Sequence changes in an antibody Fv against a DUF1652 domain-containing protein

The target is a DUF1652 domain-containing protein from Pseudomonas.

Target sequence: MAGYGLSSLEIKALLERVFLPDLCRCISRDNDNMDLTLISAEDPSVYVRVPGISLRSLDSSRAIADLVAQVKGLLVARKEAVGLDLPRKMKK

Starting design, an antibody Fv with a heavy chain (HC) and a light chain (LC), each numbered sequentially: VH: EVQLVESGGGLIQPGGSLRLSCSASEFDEDEAYETWVRQAPGKGLEWVSIIEIVGNTNYADSVKGRFSISRDDSRNTLYLQMNSLRAEDTAVYYCARRLVEVYLDGTVRVKEIWGQGTMVTVSS VL: QSALTQPPSASGSPGQSVTISCTGTRSDVGKYNPISWYQQHPGKAPKLIISENSNRQSGVPARFSGSKSGNRASLTVSGLQTEDEADYYCSSKARKTGTYVFGTGTKVTVL

Folding the sequences together gives this model.
Amino acid sequence: MAGYGLSSLEIKALLERVFLPDLCRCISRDNDNMDLTLISAEDPSVYVRVPGISLRSLDSSRAIADLVAQVKGLLVARKEAVGLDLPRKMKK
Amino acid sequence: EVQLVESGGGLIQPGGSLRLSCSASEFDEDEAYETWVRQAPGKGLEWVSIIEIVGNTNYADSVKGRFSISRDDSRNTLYLQMNSLRAEDTAVYYCARRLVEVYLDGTVRVKEIWGQGTMVTVSS
Amino acid sequence: QSALTQPPSASGSPGQSVTISCTGTRSDVGKYNPISWYQQHPGKAPKLIISENSNRQSGVPARFSGSKSGNRASLTVSGLQTEDEADYYCSSKARKTGTYVFGTGTKVTVL
């Protein structure tokens, strides 16, 4: 357990809530690693799958918040990569 | 190593039905695109159908209303139900899976595997 | 009636470069969505070699490269080798319908 005091199941449950309304699926490969899939609620054909996230690296509230920001950023980048020309969405 | 194997092809008369199966040697819990692609003898590739990560489906206009894609995740098997078959449906049918991985540094890795194909012949 | 048009054939001698074009003929195909490239040897299933315009797949030699500008994508094989003799297809998603399209195909011959 990291200094945050959460078990791996509690970390996964937290992550699944934090990303709502986007759907987060966390799958354990072993006791130390998980794969995270974040699926856009707005367009479920758009998603990111991040393999091999170290559970031990999620040892503080800051580490968890940094992961959340990174994965949200990856989803935004993925939306742009597969739909760069969508007329309803302006890039910055 | 994951391998895809199609089965269920054969000779059928126009108006008949066939169900194609696509089995994986092992199932990866990761979400993937699953597709059917066909190739008439001596012709190019034609996309037939897709089932996407959350289960939504789409079809080529030429087969819409006649073909139905589905999967059984517990059996790691993809299906194509083909009804009201026509001579122009004659082709080798391939199944394929695409997995897209995105690393925290932004690197994207795509893995795509194909089966060997199963022949469907629609002839009177 | 593919919305992605390719030349029917291309050829080169060993060591030369061959470039295959893939041009979208409809406003919703080939211009905005990414292009994939496939290689198919006779009697074999297609193999993905380039995804997302230019992303070379694992195990694909560096002599294969892809690019895209507007509604035209290109696959270049530099340093052509005899095993590169195959059929090549581009593919993309049709934005309007969410359906997928393969190009008309190009047979590459190594002289």

Every structure and every binding effect described here is computed; none has been measured.

The first candidate carries one mutation in the third heavy-chain loop, HC E101→D. In the starting design, which serves as the first reference, HC E101 forms a salt bridge with target R49, on a strand. The candidate is a better predicted binder, so it becomes the reference. The shorter acid keeps the salt bridge and also gains contact with target P51. Holding the same charge while sitting against the neighboring proline is a plausible reason for the gain.

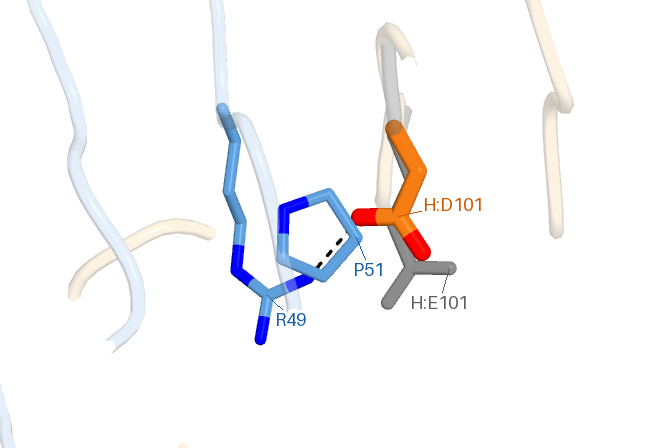
HC E101→D beside target R49 and P51, with the old side chain in gray, the new one in orange and the target's residues in blue. Only one of the repeated predictions is pictured each time, with dashes for its possible hydrogen bonds; the text follows the consensus of the predictions, so the two can differ.

The next candidate combines HC Y103→N with LC Y32→L. HC Y103, in the third heavy-chain loop, rests against target P51, while LC Y32, in the first light-chain loop, makes only slight contact with target V82 and G83. Predicted binding is weaker, and the reference stays. HC N103 leaves P51 for a faint contact with target L74, LC L32 has no steady partner, and HC E31 gains contact with target I27. Losing two aromatic side chains probably costs contact area, but the pair doesn't show which loss matters more.

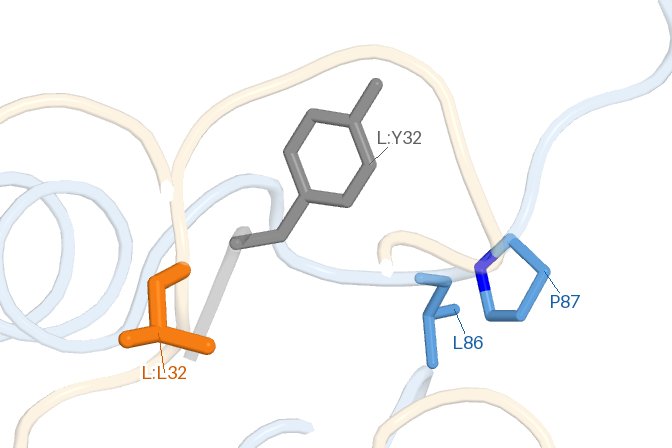
LC Y32→L near target L86 and P87.

HC L99→F and HC G106→M are then tried together, both in the third heavy-chain loop. HC L99 lies against target R49, and HC G106 grazes target L74, on a helix. The pair is predicted to be severely damaging, a large drop, and it is set aside. HC F99 no longer sits on R49 and only brushes target Y47, whereas HC M106 gains a fuller contact with L74. That extra greasy contact evidently doesn't rescue the candidate, though the two effects can't be separated here.

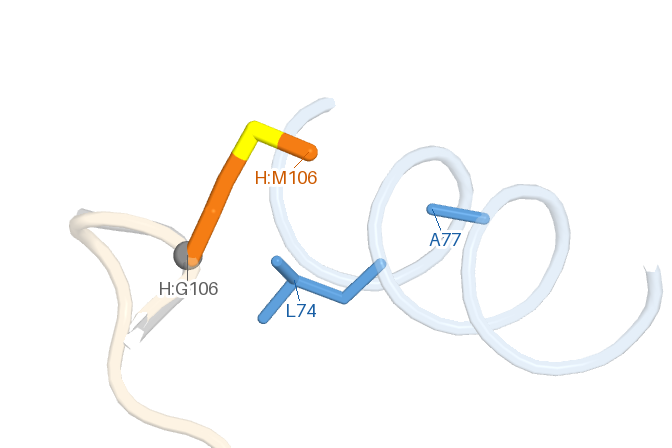
HC G106→M near target L74 and A77.

HC G106→Y is tested alone, replacing the glycine that just reaches target L74. The mutation is predicted to be tolerated, with binding about level, and the reference is unchanged. HC Y106 now touches target G73, L74 and A77. Elsewhere, HC E31 gains contact with target I27 and LC Y32 with target G83. More contacts bring no predicted benefit, perhaps because filling a glycine position with a large ring has costs that offset them.

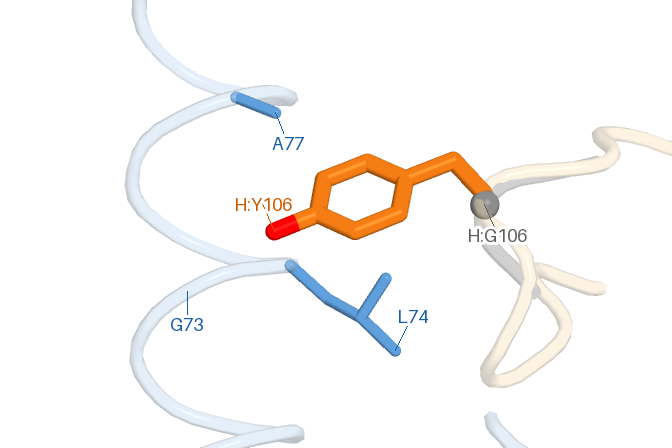
HC G106→Y near target G73, L74 and A77.

In the first heavy-chain loop, HC E29→F removes an acid that forms a salt bridge with target R29. Predicted binding is essentially unchanged, and the mutation isn't carried forward. HC F29 finds no steady contact on the target, so a charged interaction disappears with nothing in its place. The likely inference is that this salt bridge contributes little to the prediction.

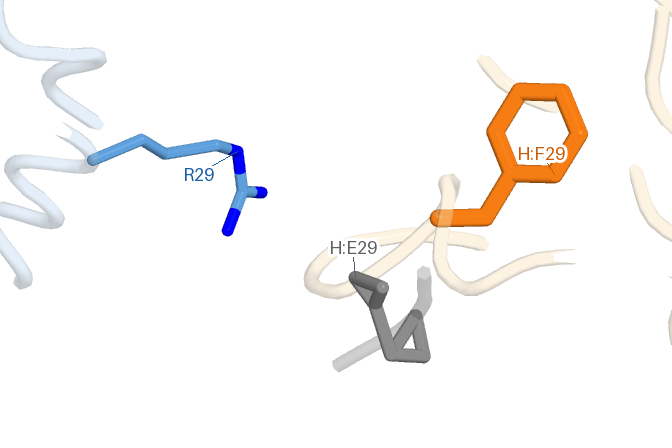
HC E29→F near target R29.

Position 106 is revisited with HC G106→W, again starting from a glycine that only skims target L74. This candidate is a poorer predicted binder, and the reference holds. HC W106 makes good contact with target L74 and A77, and LC Y32 gains contact with target G83. These added contacts don't explain the decline. One possibility is that tryptophan, larger than tyrosine, is simply too bulky for this position.

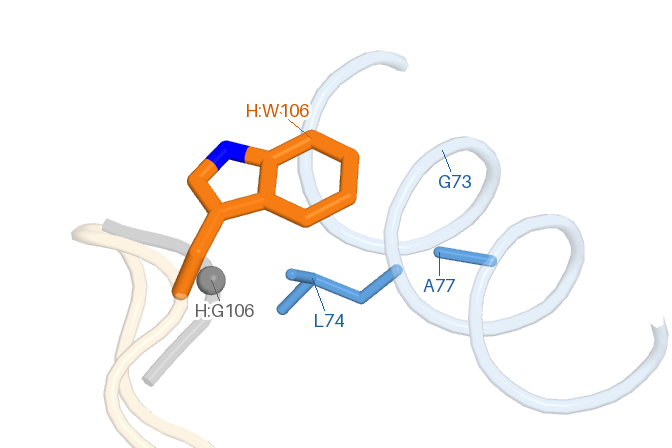
HC G106→W near target G73, L74 and A77.

HC R98→W replaces a positively charged residue near the start of the third heavy-chain loop, where HC R98 lightly meets target Y47. The mutation is predicted to impair binding, so the reference remains in place. HC W98 has the same light contact with Y47. HC V100 gains a hydrogen bond to Y47 through its backbone, and HC E31 reaches target I27, but HC K111 now lies close to target R49, which has the same charge. That repulsion may contribute, though the contacts don't clearly account for the result.

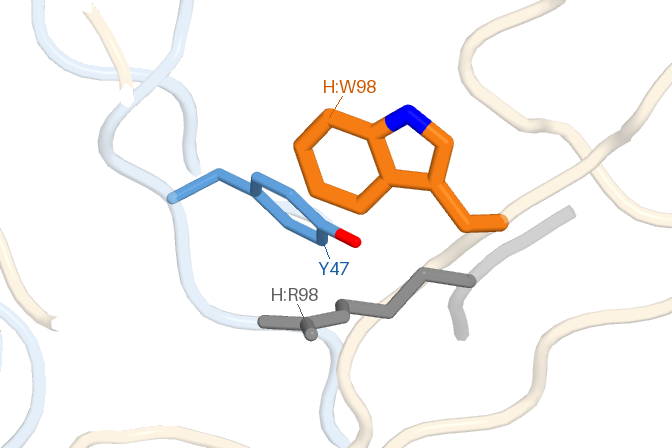
HC R98→W near target Y47.

HC L99→F now appears by itself. The leucine it replaces lies against target R49. Predicted binding is weaker, and the reference doesn't change. As in the earlier pair, HC F99 gives up its contact with R49 and only brushes target Y47. This shows that the phenylalanine is enough to cause a predicted loss without any change at HC 106. The larger, flat ring probably can't occupy the leucine's place against the arginine.

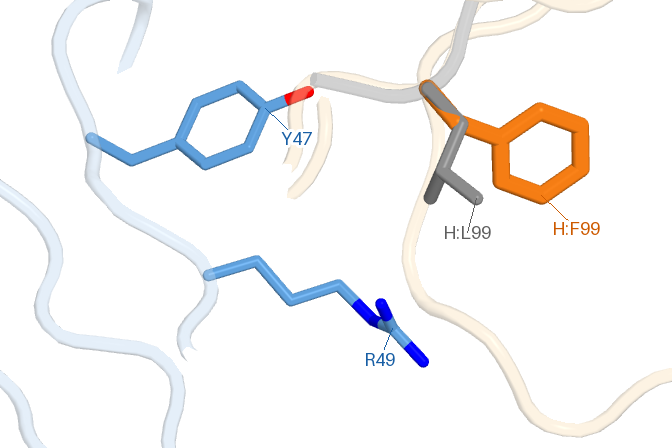
HC L99→F near target Y47 and R49.

Two mutations in the third heavy-chain loop follow, HC V100→D and HC Y103→I. HC V100 lightly touches target Y47, R49 and R78, and HC Y103 sits against target P51. The candidate is a poorer predicted binder and is dropped. HC D100 retains only a faint contact with R49, and HC I103 moves from P51 to a weak touch on target L74. HC L104 also loses target Q70, and LC R95 comes near target K91, a like charge. HC E31 gains target I27 and LC Y32 gains target L86, but the overall change is unfavorable. The pair doesn't reveal which mutation is responsible.

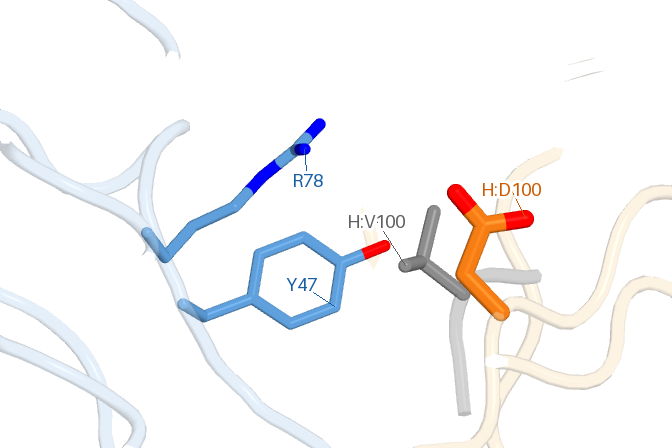
HC V100→D near target Y47 and R78.

HC Y103→I is next made alone, again replacing the tyrosine that rests on target P51. It is predicted to be damaging, and the reference stands. HC I103 still contacts P51, and HC E31 gains contact with target I27, so the listed contacts don't explain the drop. Loss of the aromatic ring, which can stack well against proline, is one possible reason.

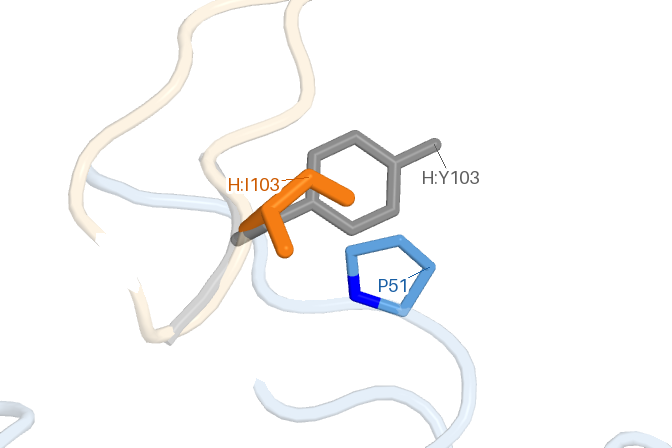
HC Y103→I near target P51.

HC Y33→M, in the first heavy-chain loop, is paired with HC G106→D. HC Y33 has a slight contact with target Y47, and HC G106 has one with target L74. Together they are predicted to impair binding, leaving the reference as it was. HC M33 loses steady contact with the target, and HC D106 presses more fully on L74. HC E29 also comes near target D35, where two negative charges should repel. A charged side chain against leucine is a poor chemical match too, but the effects of the two mutations can't be divided.

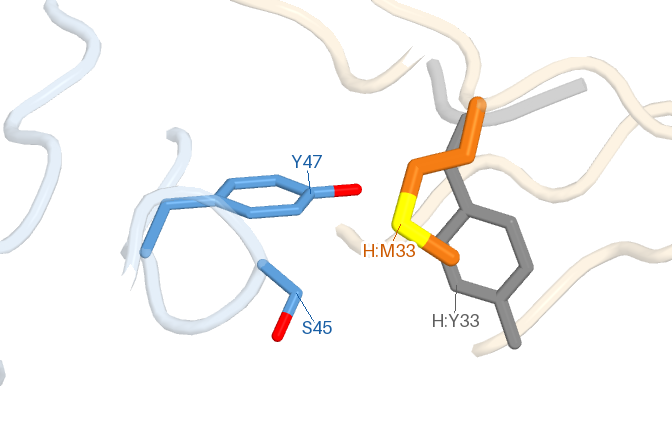
HC Y33→M near target S45 and Y47.

HC I53→K, in the second heavy-chain loop, is combined with HC G106→R. HC I53 touches target I39 and Y47, and its backbone hydrogen-bonds to target R25. HC G106 just reaches target L74. Predicted binding is weaker, and neither mutation is kept. HC K53 still contacts I39 and Y47 but loses the backbone hydrogen bond, and neighboring HC V54 loses its contact with I39. HC R106 gains contact with L74, and the backbone of HC V100 hydrogen-bonds to Y47. A positive charge next to isoleucine is a plausible problem, though HC R106 may share the blame.

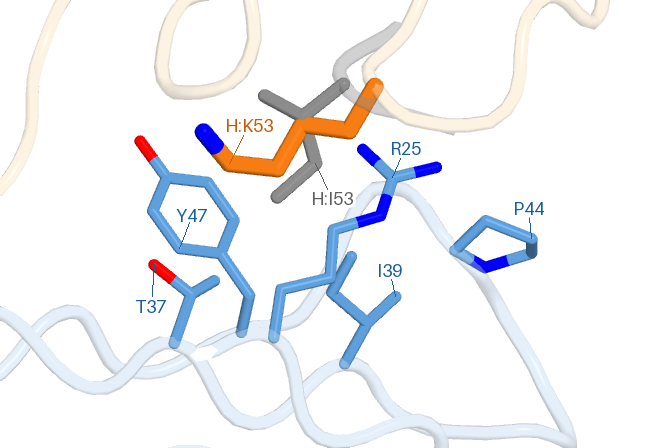
HC I53→K near target R25, T37, I39, P44 and Y47.

The next pair is HC Y33→E and LC N33→S. HC Y33 only lightly contacts target Y47, while the side chain of LC N33 hydrogen-bonds to the backbone of target V82. The candidate is predicted to bind more strongly, and both mutations enter the reference. HC E33 hydrogen-bonds to Y47 and lies against it, while LC S33 keeps only a slight contact with V82. HC L99 also gains contact with Y47, and the backbone of HC V100 hydrogen-bonds to it, although HC R98 now sits near the like charge of target R78. The new polar contact at Y47 may help, but the pair leaves the credit shared.

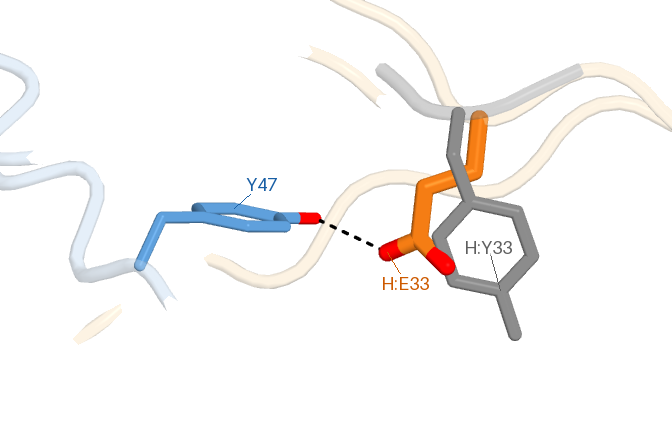
HC Y33→E near target Y47.

From this new reference, HC E29→D is combined with HC D101→E, which restores the original residue at 101. HC E29 now forms salt bridges with target R29 and R49 but lies near the like charge of target D35. HC D101 has its salt bridge with R49 and its contact with target P51. Predicted binding is about equal, and the reference is retained. HC D29 only skims R29, and HC E101 keeps P51 but loses the salt bridge. HC E31 picks up a salt bridge with R49, which may compensate for part of what is lost.

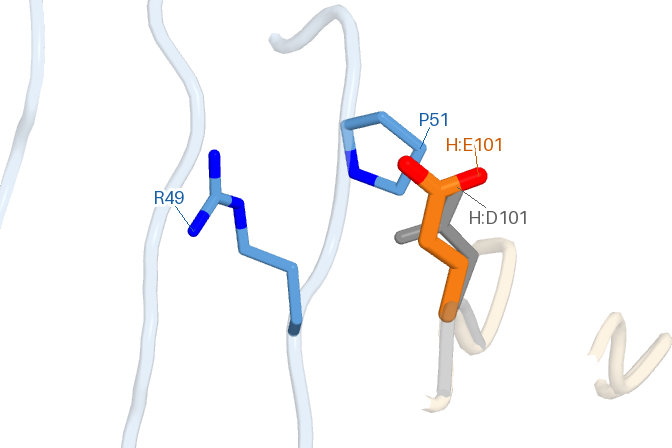
HC D101→E near target R49 and P51.

HC I53→Q changes the isoleucine that rests on target I39 and Y47. This single mutation is predicted to be damaging, and the reference is unaltered. HC Q53 still touches both residues and adds a backbone hydrogen bond to target R25, and LC R95 forms a salt bridge with target D43. Meanwhile, HC E31 trades its salt bridge with R25 for one with target R49 and loses contact with target T37, and HC E33 loses its hydrogen bond to Y47. A polar side chain against isoleucine is probably less favorable than a greasy one.

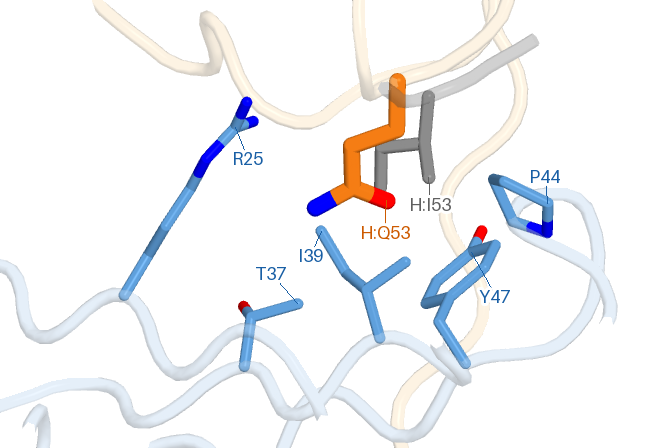
HC I53→Q near target R25, T37, I39, P44 and Y47.

HC V54→S, in the second heavy-chain loop, is tried with HC Y103→R. HC V54 contacts target I39 and P44, and HC Y103 lies on target P51. The pair is predicted to be tolerated, with no real change, so the reference carries on. HC S54 keeps both contacts, HC R103 gives up P51 for a slight touch on target L74, and LC R95 gains contact with target L86. The tie could hide opposing effects, so it doesn't show that either mutation is neutral alone.

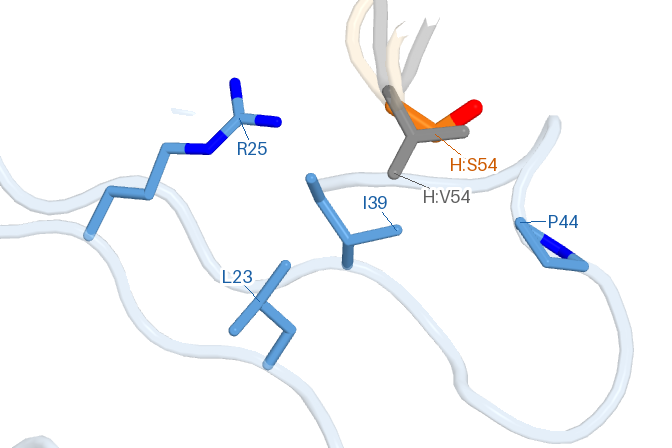
HC V54→S near target L23, R25, I39 and P44.

HC V100→T replaces a valine that touches target Y47 and hydrogen-bonds to it through its backbone. The mutation is predicted to be advantageous, and HC T100 joins the reference. The new residue has only light contact with Y47 and R49, and HC L99 loses its contact with Y47. In exchange, HC R98 is no longer crowded by the like charge of target R78, and LC Y32 forms a backbone-to-backbone hydrogen bond with target G83. Relief of the charge repulsion is a reasonable, unproven explanation.

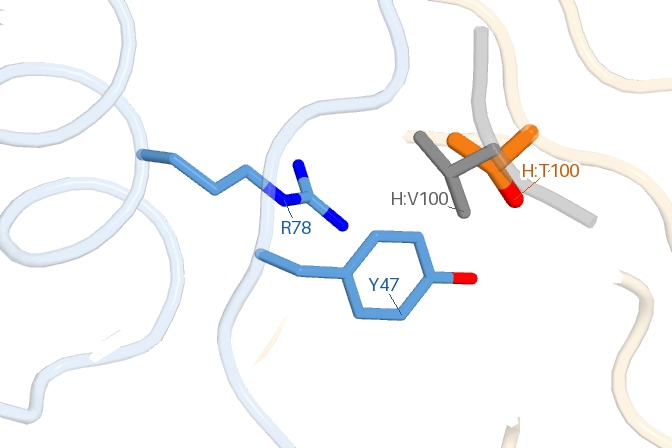
HC V100→T near target Y47 and R78.

HC L99→V shortens the leucine that lies against target R49. Predicted binding is about the same, and the mutation isn't adopted. HC V99 keeps its contact with R49, although the backbone hydrogen bond between LC Y32 and target G83 is lost. Another small aliphatic side chain seems able to fill this role, unlike the phenylalanine tried earlier.

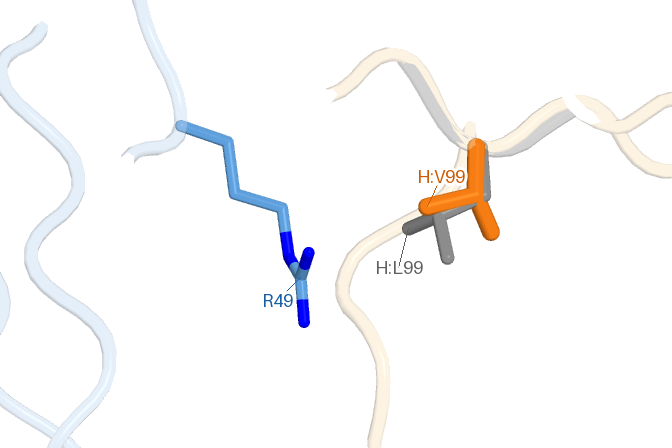
HC L99→V near target R49.

The overall best is therefore the candidate that introduced HC T100. It differs from the starting design by HC Y33→E, HC V100→T, HC E101→D and LC N33→S, and its predicted binding is far stronger than that of the start.

Final design: VH: EVQLVESGGGLIQPGGSLRLSCSASEFDEDEAEETWVRQAPGKGLEWVSIIEIVGNTNYADSVKGRFSISRDDSRNTLYLQMNSLRAEDTAVYYCARRLTDVYLDGTVRVKEIWGQGTMVTVSS VL: QSALTQPPSASGSPGQSVTISCTGTRSDVGKYSPISWYQQHPGKAPKLIISENSNRQSGVPARFSGSKSGNRASLTVSGLQTEDEADYYCSSKARKTGTYVFGTGTKVTVL

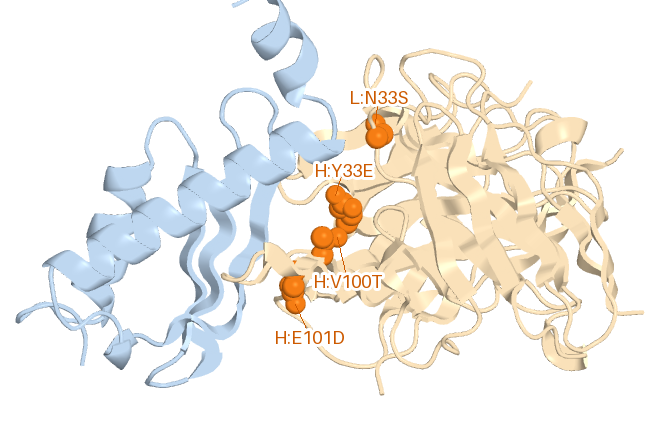
The whole final complex, with the target in pale blue, the binder in pale orange and the side chains that differ from the start as orange spheres.

The predictions favor a binder that sets acids against the target's arginines and greasy side chains against its nonpolar surface. In the final model, HC E31 pairs with target R25, HC D30 with R29 and R49, HC D101 with R49, and LC E52 with R78. At HC 101 an acid fits well. Aspartate improves on glutamate in the starting design, but the later reversal, made together with HC E29→D, comes out even, so the preference for the shorter acid is uncertain. HC 29 appears more flexible, since phenylalanine there is tolerated.

HC I53 should stay greasy against target I39 and Y47: glutamine alone is predicted to be worse, and lysine does poorly as part of a pair. HC 99 suits a compact aliphatic residue, with leucine and valine level and phenylalanine worse. HC V102 and HC L104 also fill greasy contacts in the model, but neither was varied. At HC 103, tyrosine is the safer choice over isoleucine. Asparagine falls short in a pair, while arginine ties in another, so an aromatic ring isn't proven essential.

Near target Y47, glutamate at HC 33 is favored, though only together with LC S33. Threonine is favored at HC 100, while aspartate there appears only in a weaker pair. At HC 106, glycine is sufficient: tyrosine adds contacts without predicted benefit, and tryptophan is worse. The main things to avoid are bulky aromatics at HC 98 and HC 99, polar replacements at HC 53, and new positive charges near target R49 or R78. A longer list of contacts is no guarantee of stronger predicted binding.